Designing a minibinder for an NlpC/P60 family protein

Our target is an NlpC/P60 family protein from Coprobacillaceae.

Its sequence, which may cover just one domain, is: MNVENFISKILTYEKLPTIYKLGKFMNSYQIGKTGKKYLQCDCSGLIKGTLWGYPQNGKYGNIYPDVNANTIMTNYCYNKSSDFNNIAKGEFVWMNGHIGVYIGNGNVCECSPKWENGIQITNLKARKWAKHGYSKWLDYSSNTNTNTNKTWDIEAIAK

The minibinder we start from is: MSGPVTAEDMAELLVDSLTDPASGRRGRRSPDQVLRAIEAFKRIMPDATPVGDAALRRYRRLLRQ

The two are predicted to dock like this:
Amino acid sequence: MNVENFISKILTYEKLPTIYKLGKFMNSYQIGKTGKKYLQCDCSGLIKGTLWGYPQNGKYGNIYPDVNANTIMTNYCYNKSSDFNNIAKGEFVWMNGHIGVYIGNGNVCECSPKWENGIQITNLKARKWAKHGYSKWLDYSSNTNTNTNKTWDIEAIAK
Amino acid sequence: MSGPVTAEDMAELLVDSLTDPASGRRGRRSPDQVLRAIEAFKRIMPDATPVGDAALRRYRRLLRQ
């Protein structure tokens, strides 16, 4: 998948009501106490669900294997490093049992049980990430450092 | 598993995000702001046009209440 399209999709999902649920990849929702729907996702599910085409028209078990965060970093990333000075947009960031996506400008998009809305943008330095690496599943050849405006920003639209 | 999140489910999630005063950093959005945000969603995510269309239908229905 083109890296810019991948990032645009995950940043769209970050704007939706979401909740952390182990084993979910935006393939289902749950209903909260007020009757509000929340899209269910886990840390690797944010990545796999997006690649599979969830929440809409997703196809489980296509060319992207159903593997956990540790296996993604170990077997499906390349040019891996523990030095975060030269991290590029669209690299995955990893620590034992957890994974996220570096979206540039010191920011990570990740899904975690640490907060109420499961998918959030966090500062790269807010966690002690152990490694980062390029994904074998993403195409970085068209990656530009310019603002492409592929990201949907409701706060900018609302002003 | 069968029973995916439908376009109507996604539209509900999207409209709820746009209309929830607690989710906004600047308070409640006006109807015009919500409509513009849905149209911008369709432009940015053209492969999700059915979700945007369902969101417009849903939000217009809510405005008639």

Every structure here is predicted, and every verdict on binding is computed from those structures rather than measured.

Our first candidate changes the binder by Val5→Pro, and what follows is weaker predicted binding. Val5 sits in a loop near the binder's N-terminus, where it rests against the target's Ser28, Leu39 and Pro55 and makes a backbone hydrogen bond to the target's Gln56. With proline there, the binder cannot be placed reliably on the target. Proline restricts the backbone and has no amide hydrogen to donate, either of which may be the trouble. We keep valine.

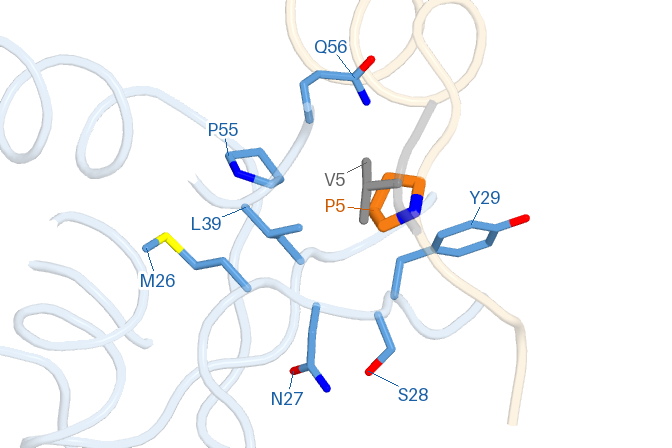
Val5→Pro, with the old side chain in gray, the new one in orange, and target residues including Ser28, Leu39, Pro55 and Gln56 in blue. Only one of the repeated predictions is pictured each time, with dashes for its possible hydrogen bonds; the discussion ignores those that don't recur across predictions.

The Leu13→Tyr + Leu18→Gln candidate shows greatly reduced binding in the prediction. Both leucines belong to the binder's first helix. Leu13 nestles among the target's Pro17, Lys37, Tyr38 and Leu39, while Leu18 meets the target's Ile154. The variant gives no trustworthy binding arrangement. A bulky phenol and a polar amide plausibly suit these nonpolar contacts poorly, but we cannot divide the blame between them. The starting design stands.

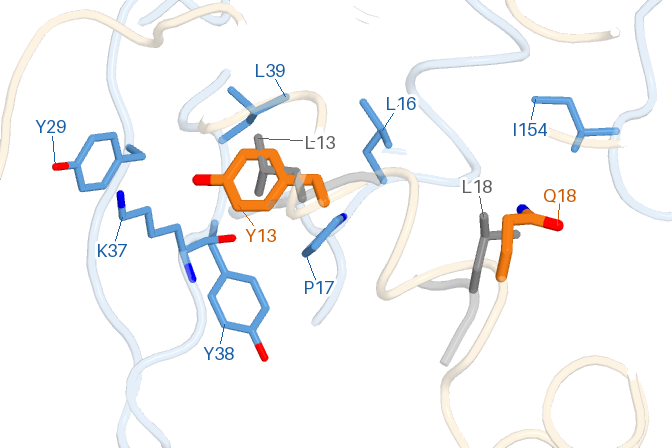
Leu13→Tyr + Leu18→Gln, shown with the target's Pro17, Lys37, Tyr38, Leu39 and Ile154.

Applied to this binder, Ile44→Leu is predicted to be beneficial. In the second helix, the isoleucine lies against the target's Lys150 and Trp152, whereas the leucine meets the target's Ser8 and Lys9. Now notice what happens at the binder's N-terminus. Its Met1, Gly3 and Val5 gain backbone-to-backbone hydrogen bonds with the target's Ile31, Tyr29 and Asn27, respectively, the pattern of one strand pairing with another. In exchange, the binder's Val5 and Thr6 give up their bonds to the target's Gln56, and Val5 leaves the target's Pro55. The pairing may account for the gain, though the contacts do not tell us how a distant mutation brings it about. This becomes the best design so far.

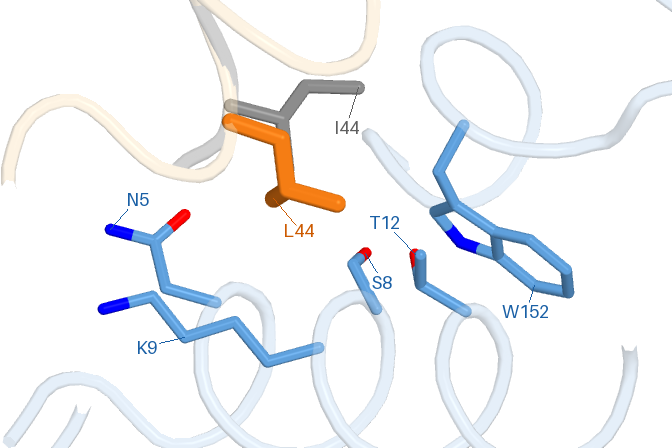
Ile44→Leu near the target's Ser8, Lys9 and Trp152, with the old binder laid onto the new pose.

Next comes Gly24→Lys, and its expected effect on affinity is detrimental. This loop glycine only grazes the target's Glu155, and the lysine does no more than brush the target's Gln120. Elsewhere, the binder's Asp9 stops resting against the target's Lys37. The lysine finds no real partner, and the loop may miss glycine's backbone freedom, so glycine stays.

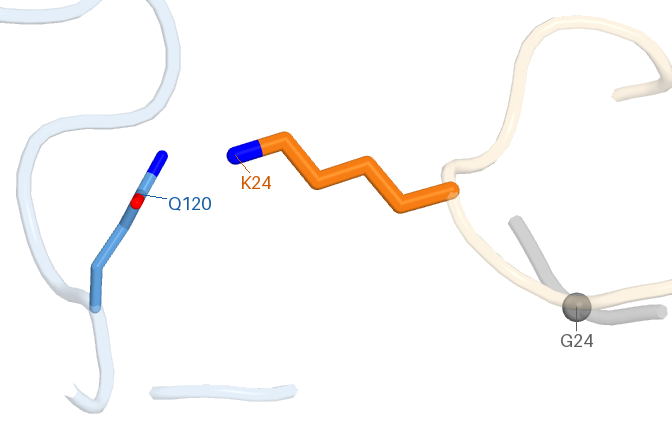
Gly24→Lys and the target's Gln120, with the old binder superimposed on the new pose.

We now change the binder by Ala37→Ile, and predicted binding is badly impaired. Ala37, in the second helix, has no consistent contact with the target. Isoleucine reaches the target's Ile154 and Ala158, and the binder's Ala7 picks up the target's Tyr54, while its Asp9 again loses its close fit with the target's Lys37. So added hydrophobic contact need not help. Perhaps the branched side chain crowds the helix against the target, but the contacts alone do not explain so large a drop. We keep alanine.

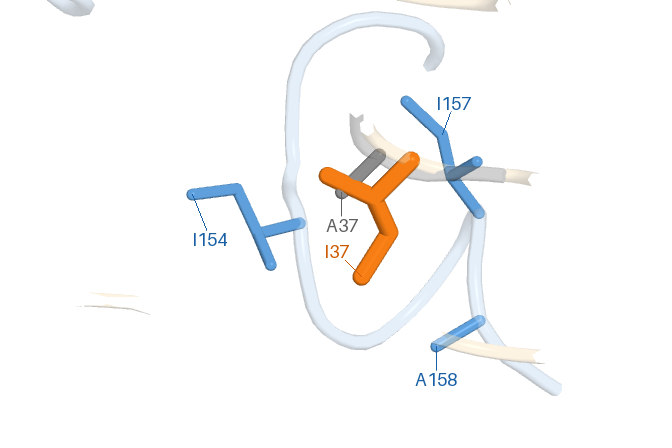
Ala37→Ile beside the target's Ile154, Ile157 and Ala158.

The Pro4→Val + Asp47→Tyr candidate shows much weaker modelled binding. Pro4, in the binder's N-terminal strand, only skims the target's Asn27, Ser28 and Tyr29. Asp47, in the loop after the binder's second helix, hydrogen bonds to the backbone of the target's Tyr54. With both replaced, the binder's position becomes uncertain. Tyrosine probably cannot reproduce the short aspartate's bond, and proline may have been steadying the strand, but neither change is tested alone. Neither is kept.

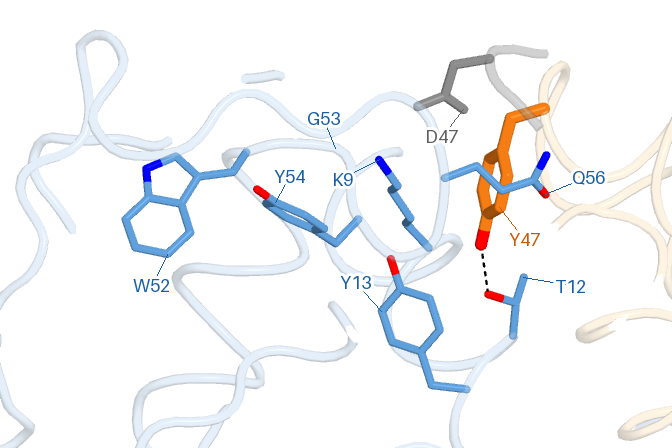
Asp47→Tyr, with target residues including Tyr13, Gly53, Tyr54 and Gln56.

Ser17→Tyr is predicted to be strongly detrimental to binding. From the first helix, the binder's serine makes a hydrogen bond to the backbone of the target's Lys15. With tyrosine, no dependable complex emerges. A serine must come close to reach a partner's backbone, so there is likely little room for a ring, and tyrosine holds its hydroxyl much farther out. Serine remains.

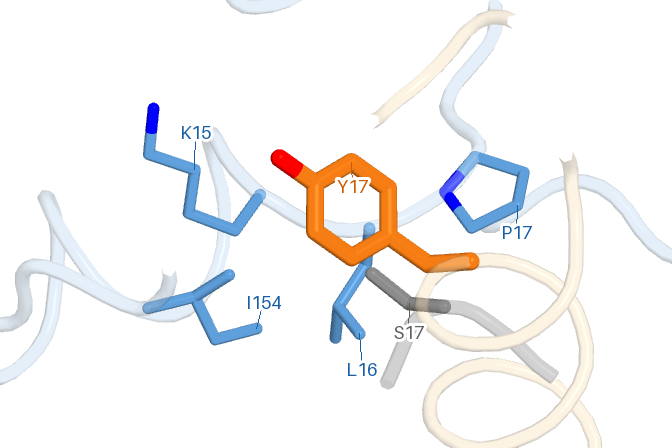
Ser17→Tyr next to the target's Lys15, Leu16, Pro17 and Ile154.

For Ser17→Gln + Leu18→Tyr, the computed effect on affinity is severely harmful. These mutations replace the serine bonded to the target's Lys15 and the neighboring leucine, which met the target's Ile154 in the starting design. We get no placement reliable enough to read new contacts from. Glutamine can form hydrogen bonds but, like tyrosine, is longer than serine. That fits the idea of a tight space at position 17, although the change at 18 could also be responsible. We discard both.

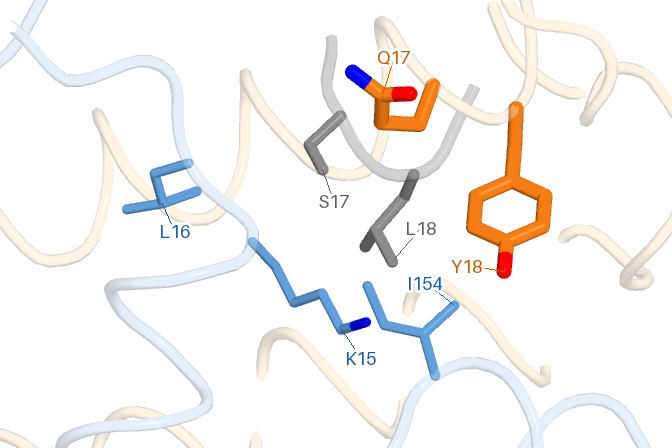
Ser17→Gln + Leu18→Tyr near the target's Lys15, Leu16 and Ile154, with the variant laid onto the earlier design's pose.

When the binder is changed by Ser2→Lys + Asp9→Asn, a large predicted loss of binding follows. Ser2, in the strand, has only glancing contact with the target's Tyr29, Gln30 and Gln40. Asp9, in the first helix, lies against the target's Tyr29 and Lys37 and forms a salt bridge with that lysine. The variant has no convincing position on the target. Asparagine keeps roughly the shape of aspartate but removes the charge, so the salt bridge is a natural suspect, though the new lysine may contribute. Neither mutation goes forward.

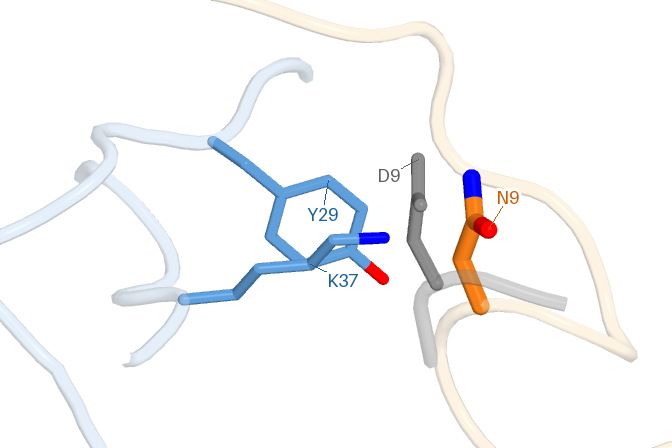
Asp9→Asn, shown with the target's Tyr29 and Lys37.

The Leu13→Phe candidate shows reduced predicted binding. In the best design so far, the binder's Leu13 contacts the target's Pro17, Lys37 and Leu39. Phenylalanine keeps these and adds the target's Leu16, Tyr29 and Tyr38, but the binder's Asp9 no longer sits snugly against that lysine. A rigid ring may disturb its neighbors here, which would also fit the earlier candidate with tyrosine at this position. We stay with leucine.

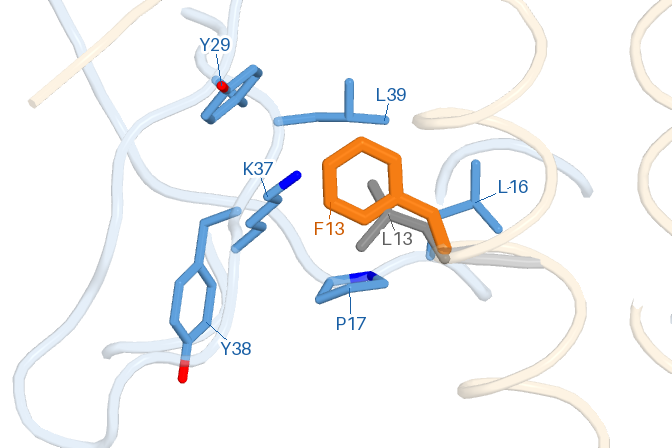
Leu13→Phe among the target's Leu16, Pro17, Tyr29, Lys37, Tyr38 and Leu39.

Applied to the same binder, Arg25→Gln is predicted to be detrimental. The loop arginine is only in light contact with the target's Glu155. Glutamine settles more closely against it, while the packing between the binder's Asp9 and the target's Lys37 is lost once more. A positive charge can attract a glutamate without a direct salt bridge, and losing that attraction may outweigh the closer fit. Arginine is retained.

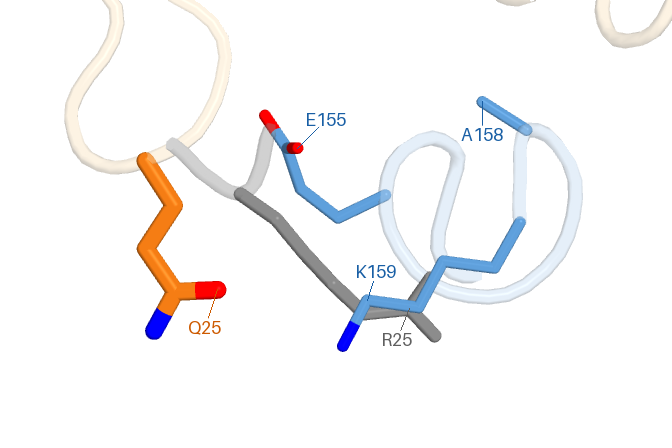
Arg25→Gln alongside the target's Glu155, Ala158 and Lys159.

Now take Leu13→Met + Arg36→Ala, whose expected effect on affinity is beneficial. Methionine preserves leucine's contacts with the target's Pro17, Lys37 and Leu39 and adds its Tyr38. Position 36, in the binder's second helix, stays peripheral: arginine grazes the target's Ala158 and Lys159, and alanine its Ala156 and Lys159. Elsewhere, the binder's Leu14 and Leu18 reach the target's Trp152, and its Arg29 gains a salt bridge with the target's Asp153. Flexible, unbranched methionine may adapt where a ring cannot, and removing arginine may ease repulsion from the target's Lys159. We cannot credit either alone, and both enter the best design so far.

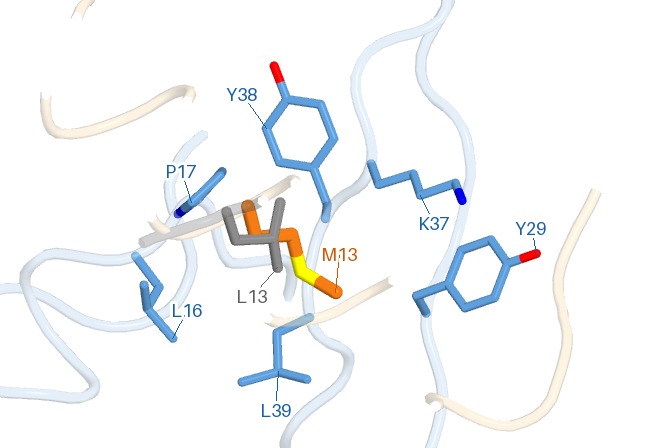
Leu13→Met, with target residues including Pro17, Lys37, Tyr38 and Leu39.

We change this new binder by Met13→Ile + Ala48→Asp, and modelled binding suffers greatly. Isoleucine trades contact with the target's Tyr38 for its Leu16. The binder's Ala48, in a loop, leans on the target's Tyr54. Aspartate keeps that contact and adds hydrogen bonds to the same tyrosine's backbone and to the target's Tyr13. Farther away, the binder's Arg29, Ala40 and Leu44 lose their respective interactions with the target's Asp153, Trp152 and Thr151. Branching near the backbone may fit position 13 poorly, or stripping water from the aspartate may cost more than its bonds repay. We keep methionine and alanine.

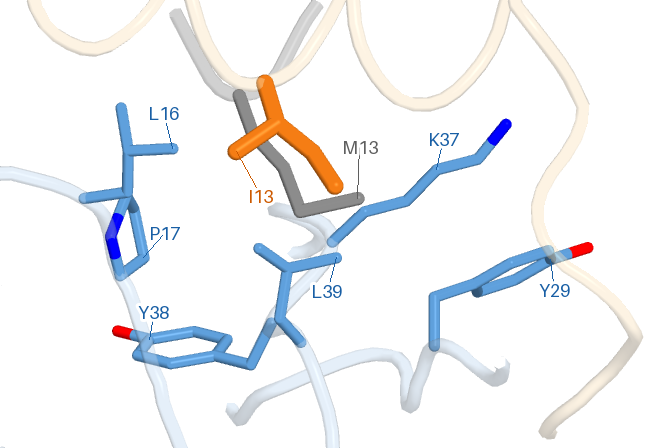
Met13→Ile among the target's Leu16, Pro17, Lys37, Tyr38 and Leu39.

The Met1→Phe candidate shows weaker computed binding. The binder's first residue both lies against the target's Ile31 and pairs with its backbone, whereas phenylalanine makes no lasting contact. The binder's Val5 also loses packing with the target's Asn27, its Leu18 leaves the target's Trp152, and its Arg29 switches salt bridge from the target's Asp153 to Glu155. The tip of the paired segment seems to fray, suggesting that the side chain helps hold the backbone in place. Methionine stays.

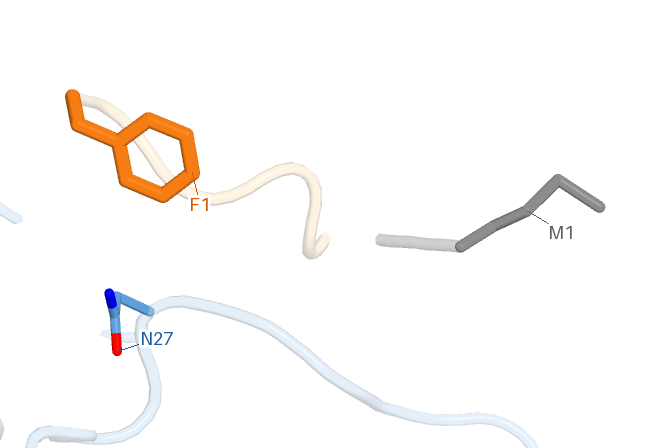
Met1→Phe and the target's Asn27, with the old binder laid onto the new pose.

Ser2→Ala + Phe41→Ala is predicted to be highly detrimental to binding. Position 2 is marginal to the interface before and after. Phe41, in the binder's second helix, spans the target's Thr12 and Trp152, and alanine reaches only the tryptophan. The binder shifts: its Val5 loses the backbone pairing with the target's Asn27, its Ala7 loses a hydrogen bond to the target's Tyr54, and its Val5 and Met10 move onto the target's Pro55. Losing a large hydrophobic anchor is the likelier cause, though this candidate does not isolate it. Both mutations are dropped.

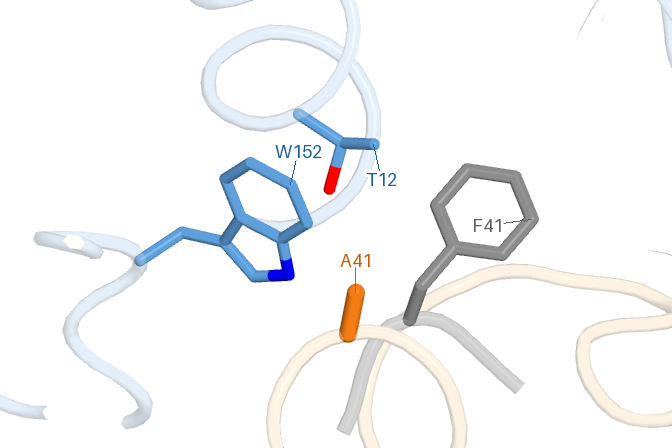
Phe41→Ala beside the target's Thr12 and Trp152.

For Leu44→Ile, the predicted effect on affinity is beneficial. The leucine, which by now rests on the target's Lys150, Thr151 and Trp152, gives way to an isoleucine touching the target's Ser8, Lys9 and Ile157. The binder's Leu14 and Ala40 let go of the target's Trp152, and its Arg29 loses the bridge to the target's Asp153. This reverses an earlier favorable mutation, so neither side chain is simply superior. Both gains bring position 44 onto the target's Ser8 and Lys9, which suggests that placement matters and depends on the rest of the binder. We keep the isoleucine.

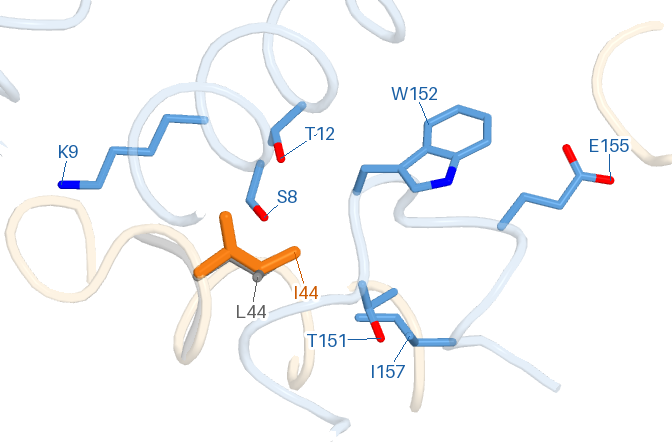
Leu44→Ile, with target residues including Ser8, Lys9, Trp152 and Ile157.

That candidate is our best overall. It differs from the start only by Leu13→Met + Arg36→Ala, yet it is predicted to bind far better, with a confidently modelled interface.

Its sequence is: MSGPVTAEDMAEMLVDSLTDPASGRRGRRSPDQVLAAIEAFKRIMPDATPVGDAALRRYRRLLRQ

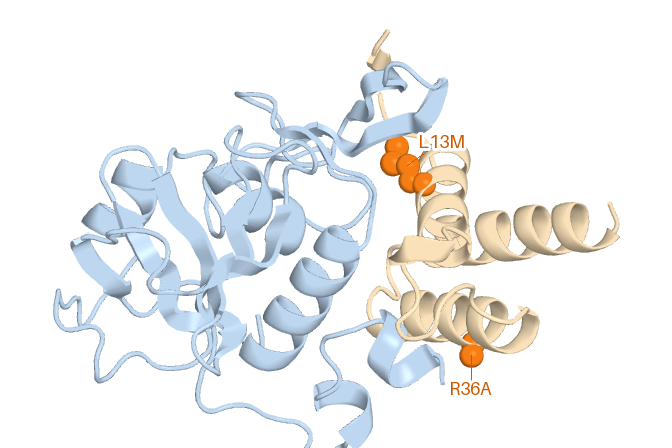
The whole final complex, with the target in pale blue, the binder in pale orange, and the side chains that differ from the start as orange spheres.

So what does this target want from a binder? The predictions favor an extended N-terminus, with the backbones of the binder's Met1, Gly3 and Val5 paired along the target's Ile31, Tyr29 and Asn27. On the first helix, they favor acidic residues at 9 and 12 for the target's Lys37, a flexible hydrophobic side chain at 13 for the patch around the target's Pro17 and Leu39, and a small hydrogen-bonding serine at 17 for the backbone of the target's Lys15.

Further along, the favored binder offers Arg25 and Arg29 to the target's Glu155. Its second helix keeps alanines at 36, 37 and 40, near the target's Ile157 and Ala158, while its larger hydrophobic Phe41, Ile44 and Met45 cover the target helix from Ser8 to Tyr13. The binder's Ala7, Met10, Asp47, Ala48 and Val51 gather around the target's Tyr54.

The predictions argue against proline at 5, aromatic rings at 1, 13 or 17, lysine at 24, loss of the charge at 25, and extra bulk at 37. Less certainly, because the mutations come in pairs, they also discourage giving up the binder's Asp9, Leu18, Phe41 or Asp47, or placing an aspartate at 48.